User: How does a nanobody grip a helical surface where oily side chains lie among acidic ones? The target is a four helix bundle protein from Bacteroidota.

Target sequence: MAYSDFNEKYRNRTKKFAVDIIRFYVDNCKNTDELKIIGKQLLRSGTSVAANFRAFTRGRSEAERFSKLCIVLEEADETEFWFEIIDEAELMEKSKFSHITNEAQELVKIFSTTRAKMKSNDLR

Starting nanobody: QVQLVESGGGLVQAGGSLRLSCAASGSISSIALIGWYRQAPGKQRELVAAISNRDRKLYADSVKGRFTLSRDNAKNTVYLQMNSLKPEDTAVYYCNVLTRGRYWGQGTQVTVSS

Expert: It has to cover the hydrophobic groups while leaving the charges either paired or in water. The target presents Ile37, Ile38, Phe81, Trp82 and Ile85 among Asp33, Glu34, Asp77, Glu78, Glu84, Glu88 and Glu90. All structures and outcomes here are computed, with no experimental confirmation. Numbering runs sequentially along each chain, without an antibody scheme, and substitutions are always in the binder.

User: Taking the starting nanobody as the current lead, is L33F/N53K/R56F/Y59V predicted to hold the target more firmly?

Expert: No, far less firmly, and no reliable pose emerges. In the lead, CDR1's Leu33 rests on target Ile85, while CDR2's Arg56 pairs with target Asp77 and lies against Phe81 and Trp82. Phenylalanines may crowd these spots, but no single substitution can be blamed.

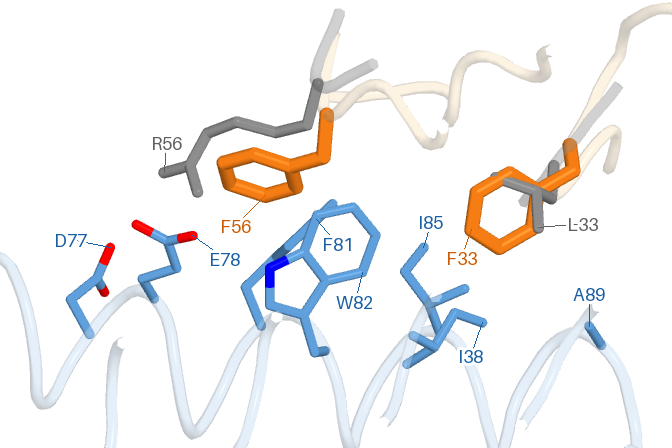
R56F and L33F overlaid on the lead's pose near target Phe81, Trp82 and Ile85, with old side chains gray, new ones orange and target residues blue. Here and below, any dashes link polar atoms that lie close in one sampled model; the text counts only contacts that most of the models share.

User: Is the S29A/A32P/G101T mutant a weaker or stronger partner?

Expert: Stronger, the prediction suggests, so it becomes the current lead. In CDR1, Ala32 only grazes the target, whereas proline settles against target Glu88 and Ala89. Its ring may add surface and stiffen the loop. Binder positions 29 and 101 make no lasting contact, though their contribution cannot be excluded.

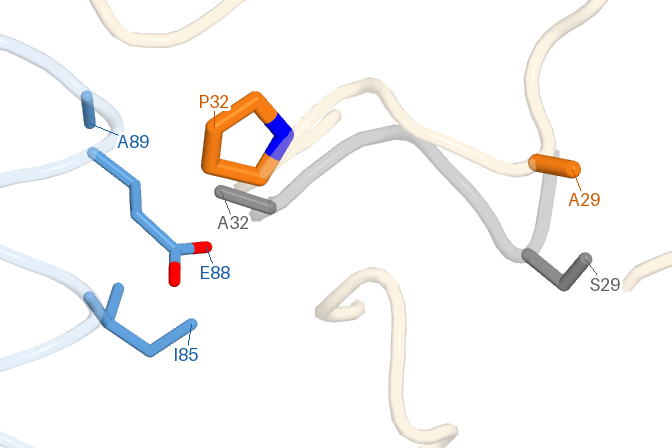
A32P and S29A, with target Ile85, Glu88 and Ala89.

User: Hypothetically, would R54A/Y59W/L98R make binding worse or better?

Expert: Worse, in the prediction. Alanine at binder position 54 still touches target Phe81 but loses the salt bridge to Glu84. In CDR3, Arg98 trades leucine's contact with target Glu34 for Ala89 and Leu91, hydrogen bonding to the Ala89 backbone. The new contacts apparently fail to repay the losses.

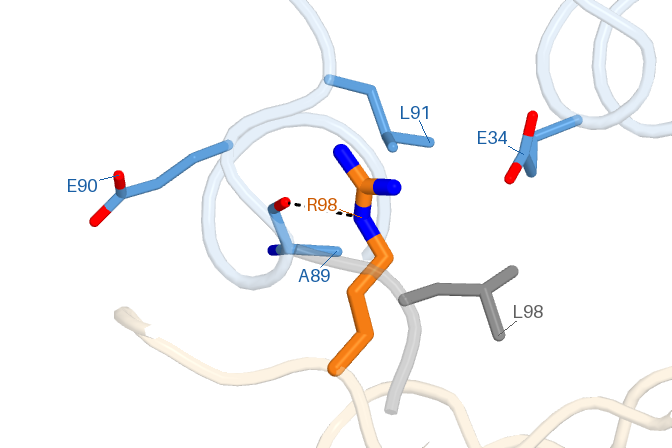
L98R near target Glu34, Ala89 and Leu91, with the old binder overlaid on the new pose.

User: Sort R54I/R56Y/T99I/R102D into stronger binder, weaker binder or no change.

Expert: A much weaker predicted binder, without a dependable pose. Both CDR2 arginines lying on target Phe81 are gone, and CDR3 gains an acid. Removing that much positive charge plausibly suits this acidic surface poorly.

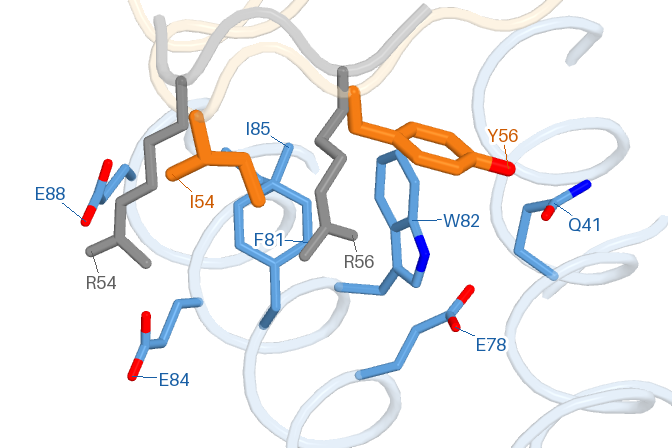
R54I and R56Y overlaid on the lead's pose near target Phe81, Trp82 and Glu84.

User: Will the target be bound less tightly after R54L/R56E/L58F/R102L?

Expert: Yes, far less tightly by prediction, and the pose is uncertain. The same arginines disappear, with a potentially repelled glutamate replacing one. Binder Leu58, nestled among target Ile37, Ile38, Gln41 and Trp82, also becomes bulkier. Either problem could be responsible.

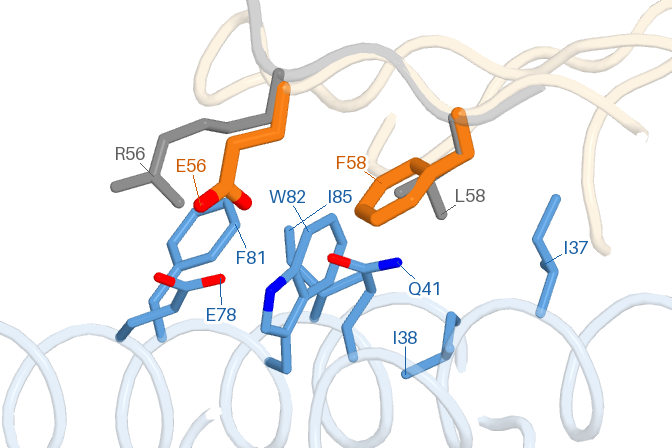
L58F and R56E overlaid on the lead's pose near target Ile37, Glu78 and Trp82.

User: Does S30G/P32A/T99D/R100K leave the target more firmly bound than the current lead does?

Expert: No, less firmly, as modelled. Returning binder position 32 to alanine gives up the packing on target Glu88 and Ala89, and the new Asp99 sits near that same glutamate. This fits a useful role for proline without isolating it.

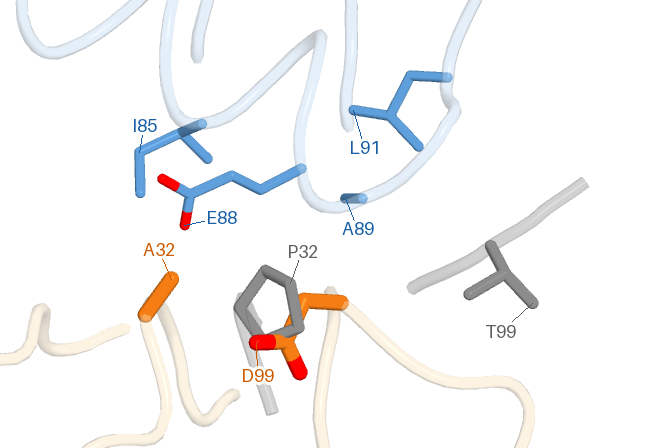
P32A and T99D, with target Glu88 and Ala89.

User: Is the L58S mutant a weaker or stronger partner?

Expert: Much weaker, the prediction indicates, with no convincing pose. Here the CDR2 leucine alone is replaced. Serine is probably too short and polar to fill the space among target Ile37, Ile38, Gln41 and Trp82.

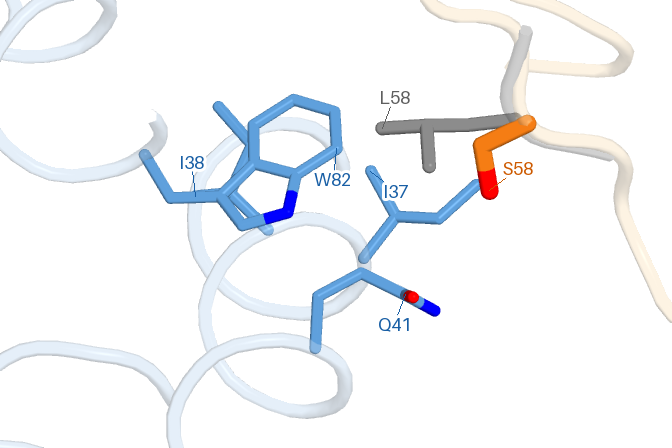
L58S overlaid on the lead's pose among target Ile37, Ile38, Gln41 and Trp82.

User: Would S52A make binding worse or better?

Expert: Better, in the model, and it becomes the current lead. The CDR2 serine only brushes the target, while alanine fits against target Trp82 and Ile85, and binder Asn53 also reaches Ile85. Shedding a hydroxyl likely suits this oily patch. Binder Arg54 loses target Glu84, but in this lead it pairs with Asp77, and binder Arg56 with Glu78.

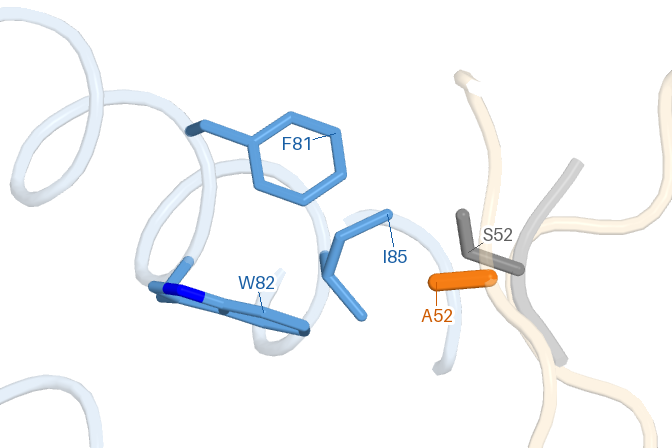
S52A, with target Phe81, Trp82 and Ile85.

User: Where does R54L/R56Y/Y59V belong: stronger, weaker or unchanged?

Expert: Far weaker, as computed. Binder Leu54 and Tyr56 still cover target Phe81, but the salt bridges to Asp77 and Glu78 vanish, and packing thins elsewhere. Hydrophobic cover alone seems a poor replacement for arginine, which offers both a long nonpolar stem and a charged tip.

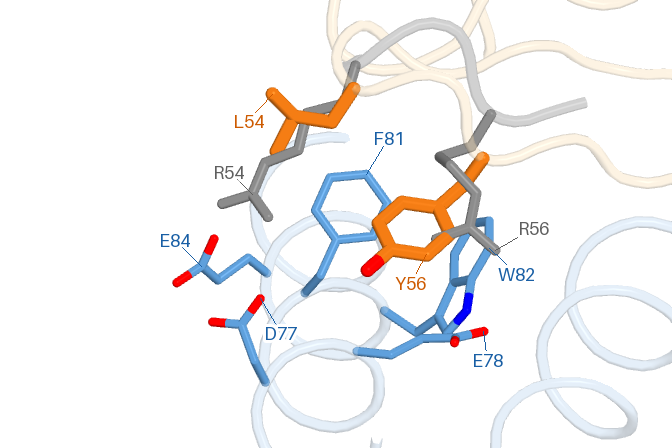
R56Y and R54L, with target Asp77, Glu78, Phe81 and Trp82.

User: Will N53T/R56Q/K57V/R100K loosen the grip?

Expert: No, the predicted grip is about equal, so the lead stays. Binder Gln56 keeps the packing on target Phe81 and Trp82 without the Glu78 salt bridge, and binder Leu33, Leu47 and Ala52 gain contacts. That bridge appears dispensable here, although the other substitutions could mask a cost.

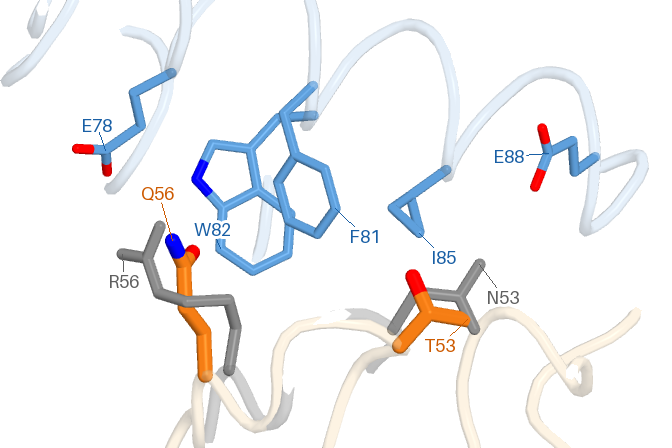
R56Q and N53T, with target Glu78, Phe81, Trp82 and Ile85.

User: Does L58Y hold the target more firmly?

Expert: No, far less firmly by prediction, and no trustworthy pose forms. Tyrosine is probably too large for the hollow between target Ile37 and Trp82. Together with the serine result, this suggests a need for both moderate size and nonpolar character.

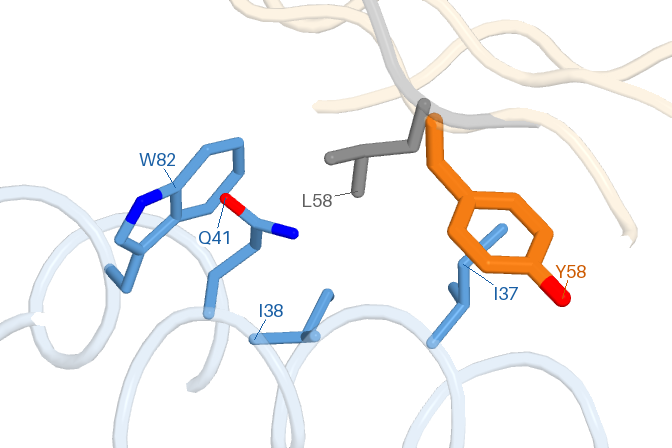
L58Y overlaid on the lead's pose among target Ile37, Ile38, Gln41 and Trp82.

User: Is the A52I/R56K/R102E mutant a weaker or stronger partner?

Expert: Much weaker in the model, which finds no settled pose. Isoleucine may overfill binder Ala52's place against target Trp82 and Ile85. Glutamate also replaces binder Arg102, the partner of target Glu34, inviting repulsion. Lysine preserves the charge at binder position 56, but its effect is inseparable from theirs.

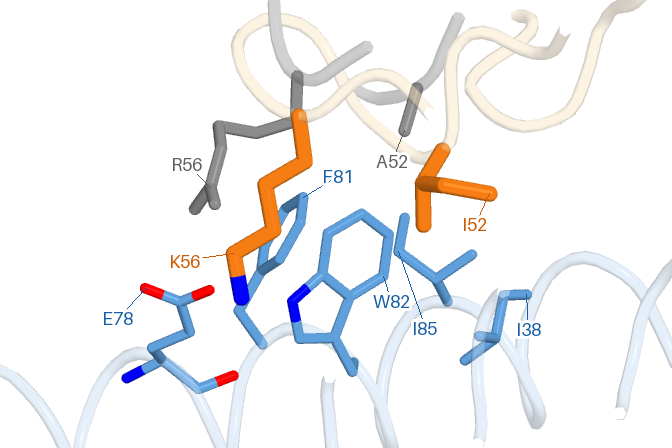
R56K and A52I overlaid on the lead's pose near target Glu78, Trp82 and Ile85.

User: Would R54K make binding worse or better?

Expert: Worse, as predicted. The binder's arginine pairs with target Asp77 and lies on Phe81, while lysine holds neither. Binder Arg56 loses its bridge to target Glu78 too. Charge alone seems insufficient, perhaps because arginine's reach and flat guanidinium group matter.

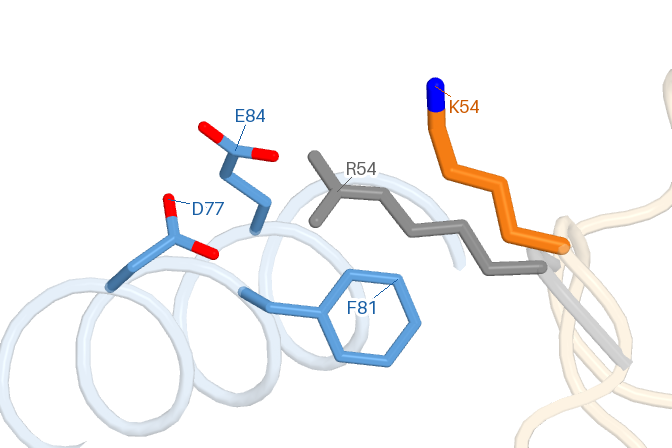
R54K, with target Asp77, Phe81 and Glu84.

User: Classify N53T as stronger, weaker or unchanged.

Expert: A stronger predicted binder, and now the current lead. The CDR2 asparagine rests on target Phe81 and Ile85, whereas threonine only skims them, so the contacts do not explain the gain.

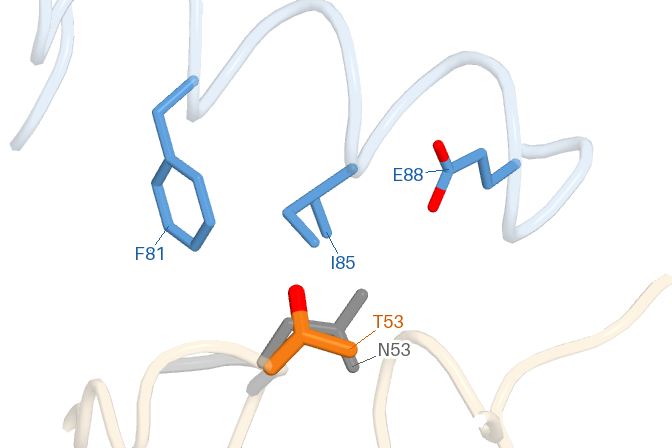
N53T, with target Phe81, Ile85 and Glu88.

User: Is the target bound less tightly after K57V?

Expert: No, about as tightly in the prediction, and the lead stays. Neither side chain at this CDR2 position keeps contact with the target, which may be why losing the charge matters little.

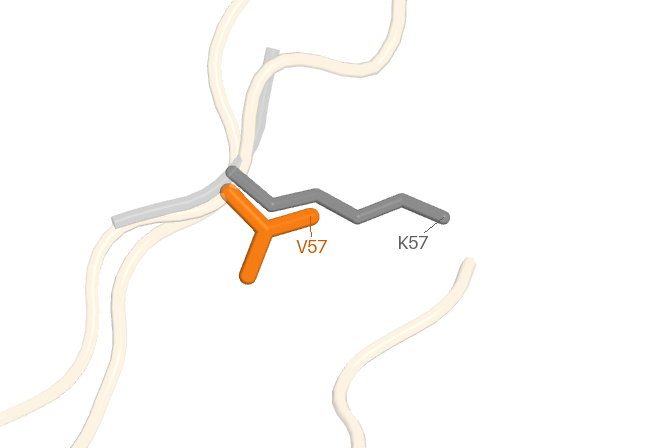
K57V, with no target residue close enough to be drawn.

User: Does T99S give a firmer hold?

Expert: No, the modelled hold is much the same, so the lead is unchanged. Both small CDR3 side chains merely brush target Ala89. Binder Arg100 gains contact with target Leu91, without evident benefit.

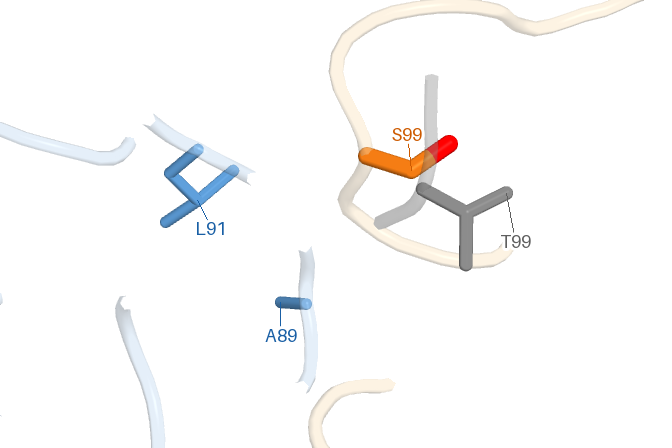
T99S, with target Ala89 and Leu91.

User: Is the I34T/K57V/T99S/R100K mutant a weaker or stronger partner?

Expert: Stronger, by prediction, and it becomes the current lead. Binder Lys100 lies against target Glu90, where arginine forms a salt bridge. Binder Pro32 gains target Ile85, and binder Leu98 moves from target Glu34 to Ala89. K57V and T99S are each neutral alone, pointing to R100K, I34T or the combination. Binder Thr34 has no steady contact, so any effect is presumably indirect.

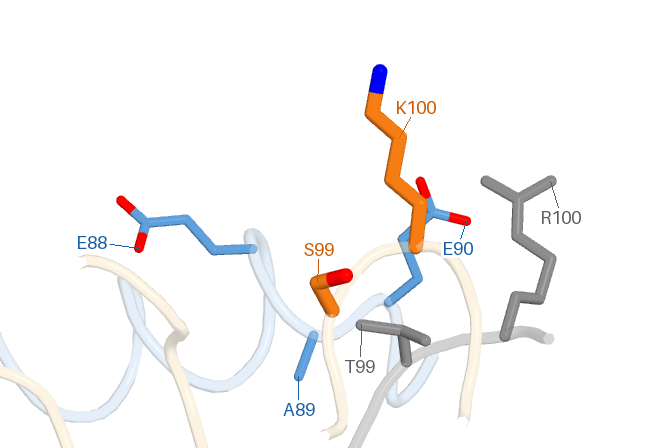
R100K and T99S near target Glu88, Ala89 and Glu90, with the old binder overlaid on the new pose.

User: Would S30N/V57I/K100S/T101D make binding worse or better?

Expert: Worse, as computed. Binder Ser100 loses lysine's packing on target Glu90, and the other replaced positions stay out of steady contact. Dropping a positive charge while adding an aspartate may disfavor CDR3 near this acidic edge.

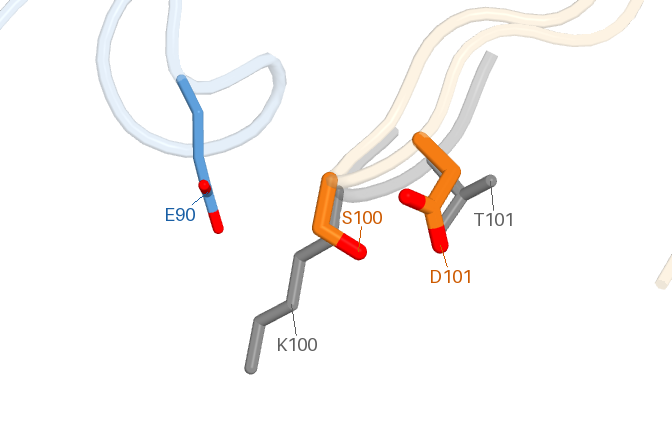
K100S and T101D, with target Glu90.

User: Which design is best overall?

Expert: The one carrying S29A/A32P/I34T/S52A/N53T/K57V/T99S/R100K/G101T. It has a confidently modelled interface and is predicted to bind far better than the start.

Final nanobody: QVQLVESGGGLVQAGGSLRLSCAASGSIASIPLTGWYRQAPGKQRELVAAIATRDRVLYADSVKGRFTLSRDNAKNTVYLQMNSLKPEDTAVYYCNVLSKTRYWGQGTQVTVSS

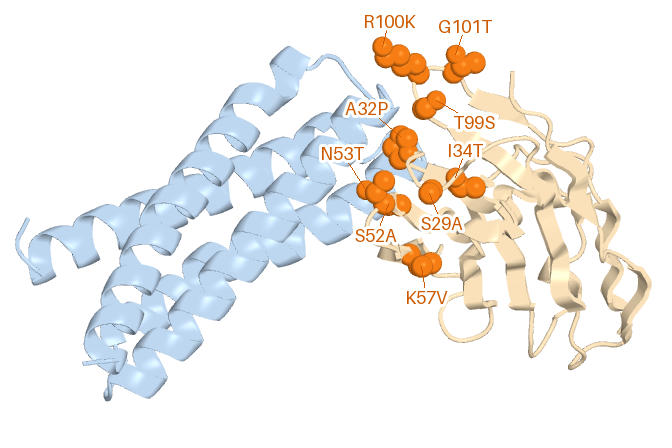
The whole final complex, target pale blue and binder pale orange, with side chains that differ from the start as orange spheres.

User: What does this target want from a binder?

Expert: The predictions favor closely fitted nonpolar groups bordered by positive charges. In the binder's CDR2, that means Leu58 between target Ile37 and Trp82, and a small Ala52 against target Trp82 and Ile85. Binder Arg54 covers target Phe81 while reaching Asp77. Binder Arg56 does likewise with Glu78, although glutamine is tolerated in one combination. Threonine is preferred over asparagine at binder position 53, and proline appears useful at 32.

Around this core, CDR3's Lys100 and Arg102 meet target Glu90 and Glu34. The framework's Tyr37, Leu47 and Asp61 contact target Glu34, Asp33 and Lys40 respectively, though their importance is untested.

The clearest predicted penalties come from serine or tyrosine at binder position 58 and lysine at 54. On evidence from combined substitutions only, the predictions also argue against bulk at 52, aromatic or acidic residues at 56, and added acids in CDR3.